# Minibinder substitutions against a Nocardia pyridoxamine 5'-phosphate oxidase family protein

The target was a pyridoxamine 5'-phosphate oxidase family protein from an unclassified Nocardia.

Target sequence: MALTLQERQEFLAQPHIGALAVAVGPDRAPLNVPIWYQYAPGGELWILTGVESVKLRRLRDAGRFSLMVQVVEPTVRYVTAEGSITRVEPMTDEMHREMATRYVPSDKVDAYLKSAEGFGDQVAVYMRPEKWLSADLGGYE

Starting binder: SFAMYALRMLEKMAKTGGSEEILKEMLKALREAKREVMEYGDKEEMEEFLEDLYDVLQISQTFIYKFPEAIERFAKALRKAIKEVKEELKKQ

Predicted complex (target, then binder):
């Protein structure tokens, strides 16, 4: 069954690991990789990536991306949000900590951020959700 | 991709609790993927693989609270692979 808009937004707001999909070109399947993301209901979705990353090149070329999240317990549920990229901004320390706090245990966040200093400069890529696909397939009987 | 495979294995570890067996499978997959890219990959394929390694290193940290020793061993292997691929790319 399809989810309501509120259900989609609330599900996406939880820190599920996303599957990023970005168009690459006529001779290749889309780029498809796992990624951390941030989202609050009614707002824009954003991701972090390196300034020289393959992801950023593909994102700039495509101008849009799709992000799917799913769980398999207690029911099978997924939400995909797709939309245009609205802005790309340098990542701030506050953005980096916000993202890490979402996905890393609280007592490990500082260690993670220290270790991530070696990843190089990053940007935040923002997307406005324009199209949704979702289902809750229930449990098995 | 190696990154999507690694995510699936990390999720399986979280669901089943069988961390040592799954760690061994992930380490084997890492070694095989690295060997293939280093021996047969072009510069673009090496750059894509390097990015996969960073992605998996980041994603794995979500699972560290449940399996700190296994995740730390996997992270160490990932950092070693990152160093090796970066050195090979410098030769290009």
């Amino acid at each position: 069954m399809a989810l309501t808009l509120q259900e989609r937004q609330e599900f996406l707001a939880q820190p599920h690991i996303g599957a990023l999909a970005v168009a690459v070109g006529p001779d290749r399947a889309p780029l498809n990789v796992p990624i951390w993301y941030q989202y609050a209901p009614g707002g824009e979705l954003w991701i972090l990536t390196g300034v020289e990353s393959v992801k950023l090149r593909r994102l700039r070329d495509a101008g849009r991306f799709s992000l799917m999240v799913q769980v398999v317990e207690p029911t099978v549920r997924y939400v995909t949000a797709e939309g245009s990229i609205t802005r790309v901004e340098p990542m701030t320390d506050e953005m980096h900590r916000e993202m890490a706090t979402r996905y890393v245990p609280s007592d490990k966040v500082d260690a993670y951020l220290k270790s991530a200093e070696g990843f190089g400069d990053q940007v935040a890529v923002y997307m406005r959700p324009e199209k949704w696909l979702s289902a809750d397939l229930g449990g098995y009987e | 991709s190696f990154a999507m495979y690694a995510l699936r294995m990390l999720e399986k570890m979280a669901k089943t609790g069988g961390s040592e067996e799954i760690l061994k499978e992930m380490l084997k997959a890492l070694r095989e993927a690295k060997r293939e890219v280093m021996e047969y990959g072009d510069k673009e394929e090496m750059e894509e693989f390097l990015e996969d390694l960073y992605d998996v290193l980041q994603i794995s940290q979500t699972f560290i609270y449940k399996f700190p020793e296994a995740i730390e061993r996997f992270a160490k292997a990932l950092r070693k692979a990152i160093k090796e691929v970066k050195e090979e790319l410098k030769k290009q």

All structures and binding outcomes here were predicted from models of the complex, and none was measured.

## Binder helix 3 and the target's S53–K55 segment

The first design, E51H/I59A, was predicted to impair binding severely. Binder E51 had hydrogen-bonded to the backbone of target V54 and K55 and formed a salt bridge with K55, while I59 lay against target I17, P34, I35 and W36. The variant could not be placed reliably, plausibly because it gave up both a charge and a hydrophobic contact.

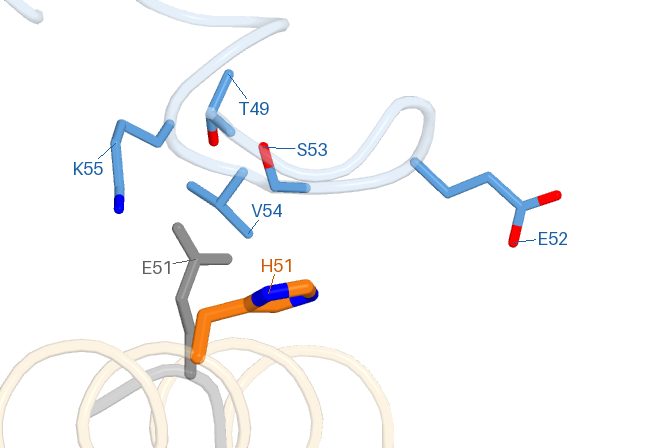
E51H near target S53, V54 and K55, with the old side chain gray, the new one orange and target residues blue. In every panel, a dashed line is a polar contact in that particular model; only those that persist from model to model count as bonds in the text.

E51P/Q58N was strongly disfavored by the calculation and yielded no dependable complex. Proline lacks the carboxylate and tends to disrupt helices. Asparagine may also have been too short to reach target W36 and Y112, as binder Q58 had done.

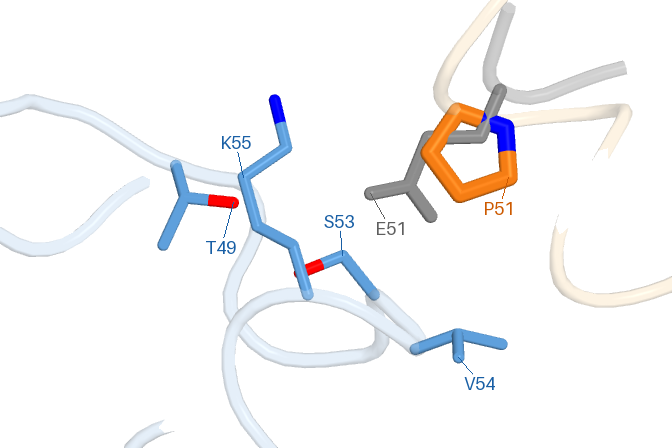
E51P beside target S53, V54 and K55.

With E51T/Y54I, the modelled interface deteriorated sharply, leaving the binder's position uncertain. Threonine could not form the salt bridge, and isoleucine removed the aromatic ring that had rested on target F119.

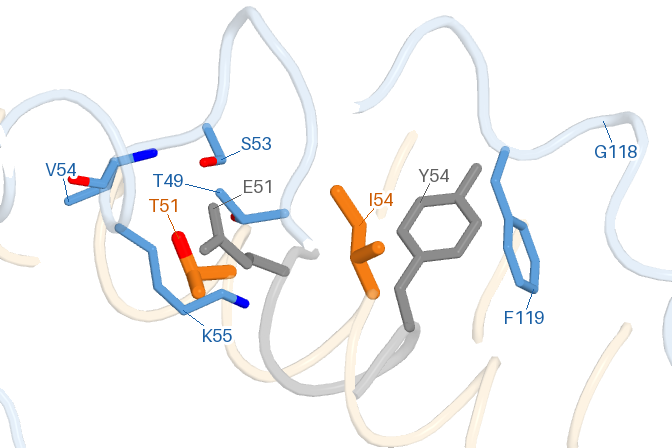
E51T/Y54I with target S53–K55, G118 and F119.

E51Y/L57R was predicted to impair binding. Binder Y51 contacted target E52 and S53 but lost the hydrogen bonds and salt bridge. R57 kept the leucine's contact with target F119 and added a hydrogen bond to the S115 backbone, which apparently did not compensate.

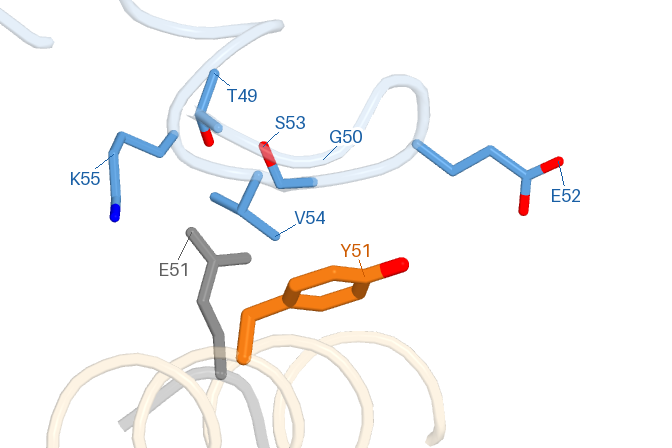
E51Y alongside target E52–K55.

The calculation also disfavored E48Q/Q58F. Binder Q48 touched target V54 but lost the salt bridge to R28. F58 lay against target Y112 and F119, giving up the W36 contact and the hydrogen bond to Y112. Nonpolar contact seemed a poor trade for these polar interactions.

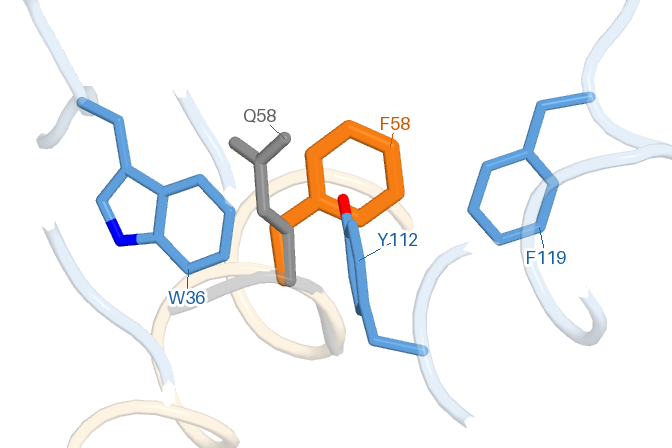
Q58F among target W36, Y112 and F119.

E51D/I59L left predicted binding about the same. The shorter aspartate preserved both backbone hydrogen bonds and the salt bridge to target K55, suggesting that the carboxylate mattered more than side-chain length. Binder L59 kept its hydrophobic partners except target W36, and E48 gained a salt bridge to target R58.

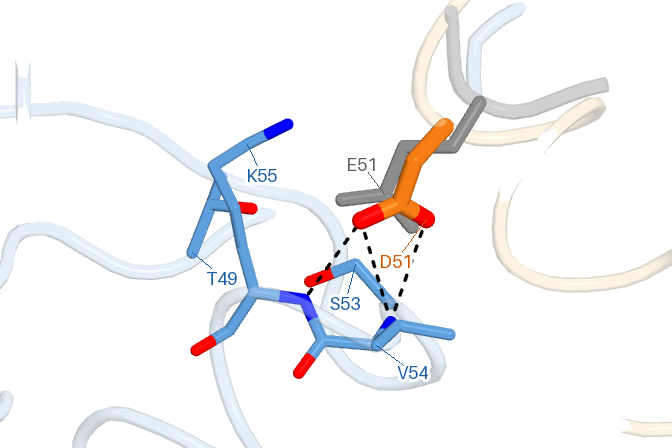
E51D next to target S53, V54 and K55.

Y54Q/D55N likewise made little difference to the calculation. Binder Q54 still met target F119, so an aromatic ring seemed dispensable there. N55 exchanged the salt bridge to target K55 for a hydrogen bond to the P34 backbone. The starting binder remained the parent sequence.

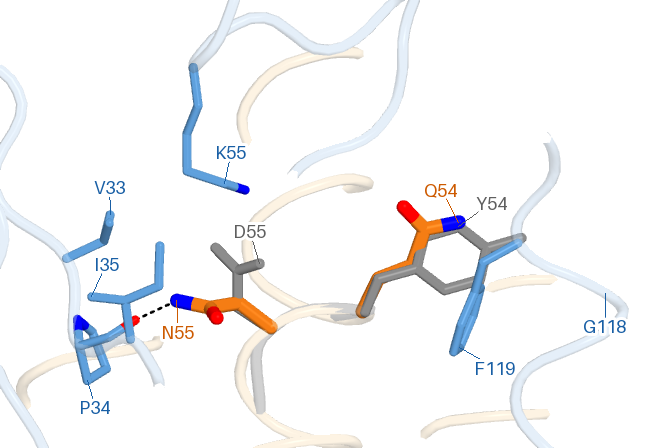
Y54Q/D55N with target P34, K55 and F119.

## Binder helix 1 and the contacts along helix 3

M9L/K15R was predicted to improve binding and became the parent sequence. Binder position 9 had no persistent target contact before or after, and R15 only grazed target V72 and E73. Arginine near a glutamate could be electrostatically helpful, but such faint contacts did not explain the gain.

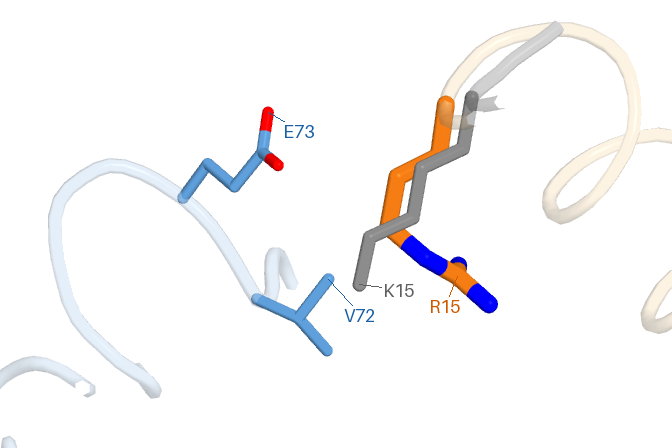
K15R near target V72 and E73.

The modelled interface deteriorated with R15K/I59L. The restored lysine brushed only target V72. Binder L59 reached target I35 and W36 as well as I17 and P34, the isoleucine's partners in this parent sequence, so broader contact did not guarantee a better outcome. Since I59L had been in a neutral pair earlier, losing the arginine was a possible cause.

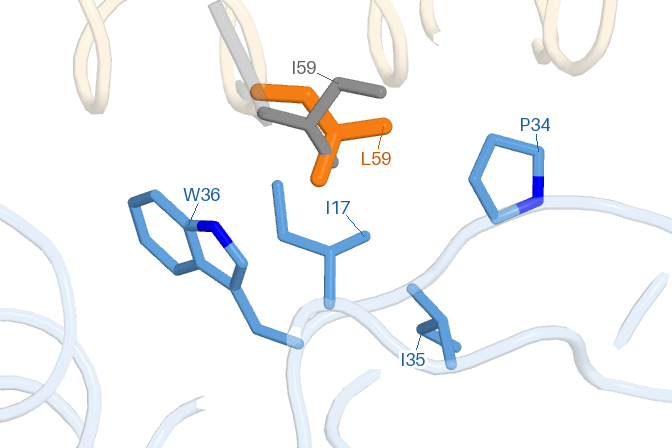
I59L against target I17, P34, I35 and W36.

E48K/E51Y was heavily disfavored by the calculation, with no reliable placement of the binder. It removed the acids that had paired with target R28 and K55, and the new lysine probably faced repulsion from this basic surface.

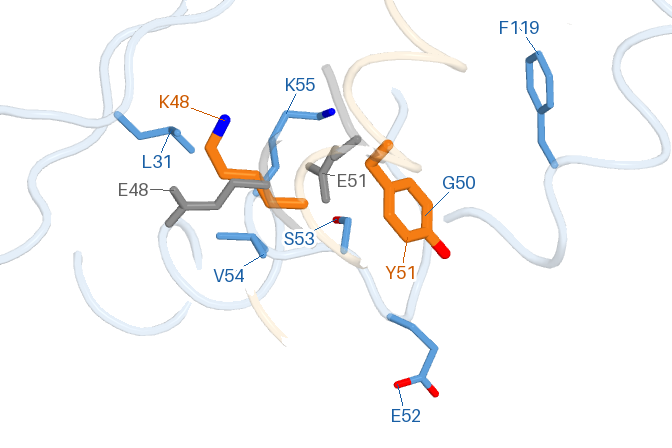
E48K/E51Y with target E52–K55.

## Around target I17, P34 and W36

M4Y/T62W was predicted to impair binding greatly, and no trustworthy complex emerged. Binder M4 had rested on target N32, V33 and P34, while T62 touched I17 and hydrogen-bonded to W36. Bulky rings may not have fitted where a flexible chain and a small hydroxyl-bearing residue had sat.

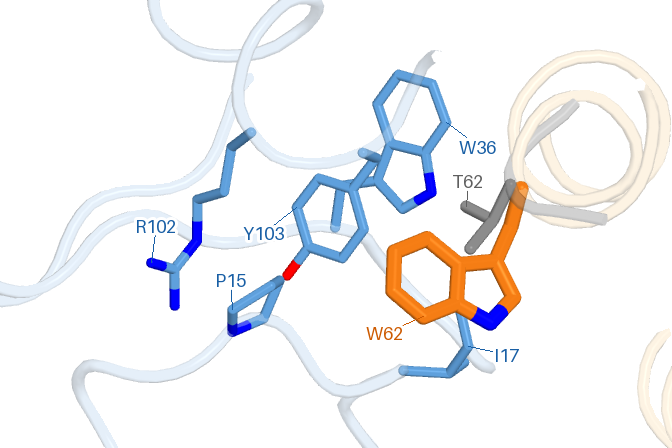
T62W near target I17, W36 and Y103.

With Q61E/T62F, the modelled interface again deteriorated badly. Binder Q61 had lain against target W36 and Y112, whereas E61 merely skimmed P105 and Y112. F62 met target Y103 and lost the I17 contact and the hydrogen bond to W36. Binder L57 also left target F119, and although E48 gained a salt bridge to target R58, the overall pattern suggested a displaced helix.

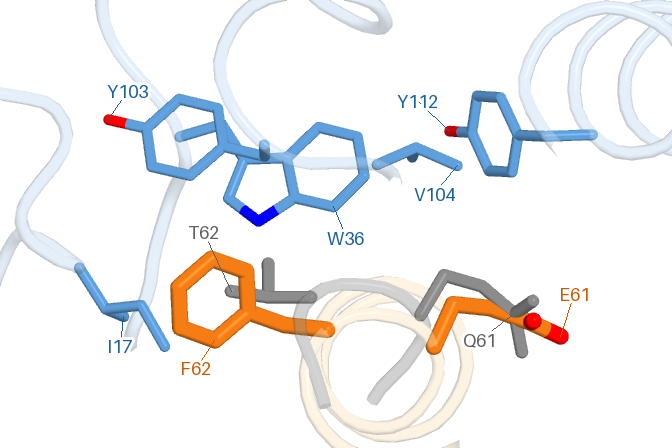
Q61E/T62F among target I17, W36, Y103 and Y112.

## The acidic stretch and middle of binder helix 3

E51D/I59V was favored by the calculation, and both substitutions joined M9L/K15R in the parent sequence. Binder D51 kept the glutamate's polar interactions, and V59 touched target I17, P34 and I35. New salt bridges linked binder E47 to target R57 and binder E48 to target R58, while binder Q58 moved its hydrogen bond from target Y112 to the W36 backbone. Two shorter side chains may have let the helix settle better, though neither was tested alone.

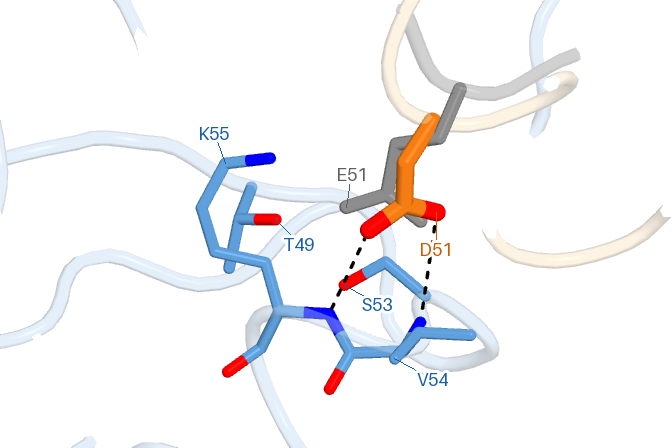
E51D beside target S53, V54 and K55.

A large loss of binding was predicted for D51M/Q61N, whose position on the target was unresolved. Methionine could not reproduce the aspartate's interactions with target V54 and K55, and asparagine shortened the side chain that had reached target W36 and Y112.

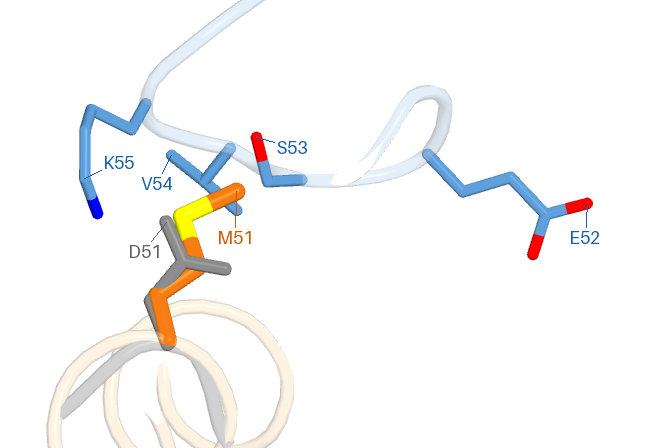
D51M near target E52–K55, with the variant laid onto the earlier design's pose.

E48A/F63Y was disfavored by the calculation. Binder A48 lost the salt bridges to target R28 and R58 and kept only a marginal contact with V54. Y63 still met target I17, as phenylalanine had, making the missing charge the likelier cause.

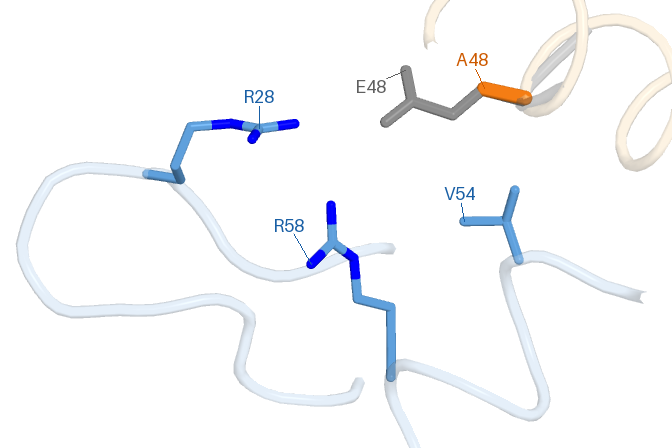
E48A with target R28, V54 and R58.

## The end of binder helix 3 and target P105

Y65W/E72R was predicted to impair binding. Tryptophan contacted target P105 just as tyrosine had, and binder position 72 made no lasting target contact in either form. Binder M4 gained contact with target N32, while Q58 lost its hydrogen bond to the W36 backbone. These small changes gave no clear explanation.

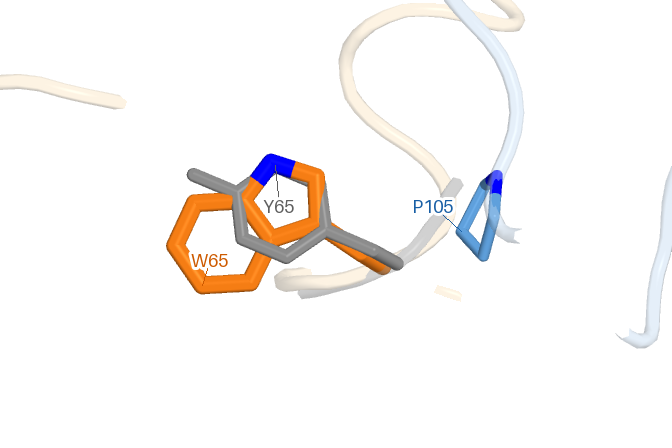
Y65W against target P105.

The modelled interface improved with Y65G, which was carried forward. Glycine retained only a faint contact with target P105, so added contact there could not account for the gain. Together with the tryptophan design, this suggested that a large ring was unnecessary and may have constrained the end of the helix.

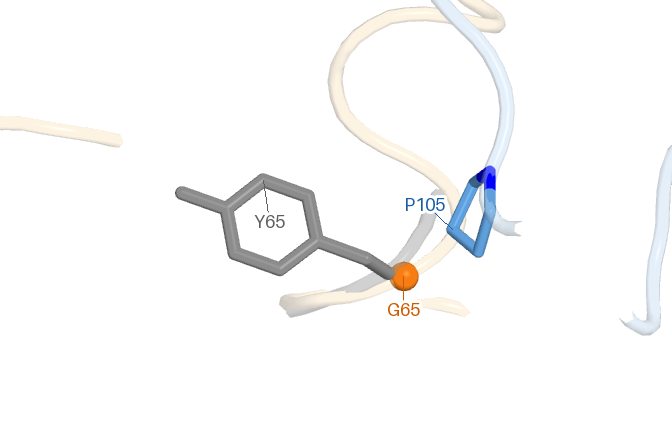
Y65G beside target P105.

## What the predictions favor on this target

The best design carried M9L/K15R/E51D/I59V/Y65G. It had a confidently modelled interface and was predicted to bind far better than the starting binder.

Final binder: SFAMYALRLLEKMARTGGSEEILKEMLKALREAKREVMEYGDKEEMEEFLDDLYDVLQVSQTFIGKFPEAIERFAKALRKAIKEVKEELKKQ

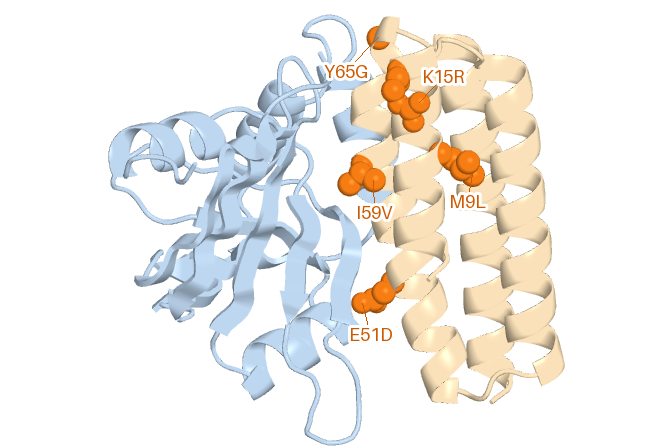
The final complex, with the target pale blue, the binder pale orange and side chains that differ from the start shown as orange spheres.

The predictions favor an acidic face on binder helix 3, with E44, E47 and E48 meeting target R28, R57 and R58. Above all, they favor a carboxylate at binder position 51, paired with target K55 and hydrogen-bonded to the V54 and K55 backbone. Every design lacking an acid at 48 or 51 fared worse, although each carried a second substitution.

Target I17, P34 and I35 appear to suit modest hydrophobic side chains, supplied by binder A3, M4, L7 and V59, with F63 also covering I17. Around target W36 and Y112, the models favor glutamines at binder positions 58 and 61 and a small hydrogen-bonding threonine at 62. Binder Y54 and L57 cover target F119, though Y54Q/D55N was tolerated.

At the edge, binder I64 meets target P105 and K108, and glycine is favored over tyrosine at 65. The M9L/K15R pair is favored too, for reasons the contacts leave open. The substitutions to avoid, on these predictions, are those that remove or reverse the charges at 48 and 51, put a bulky aromatic at 62, or cut position 59 down to alanine, bearing in mind that all were tested in pairs.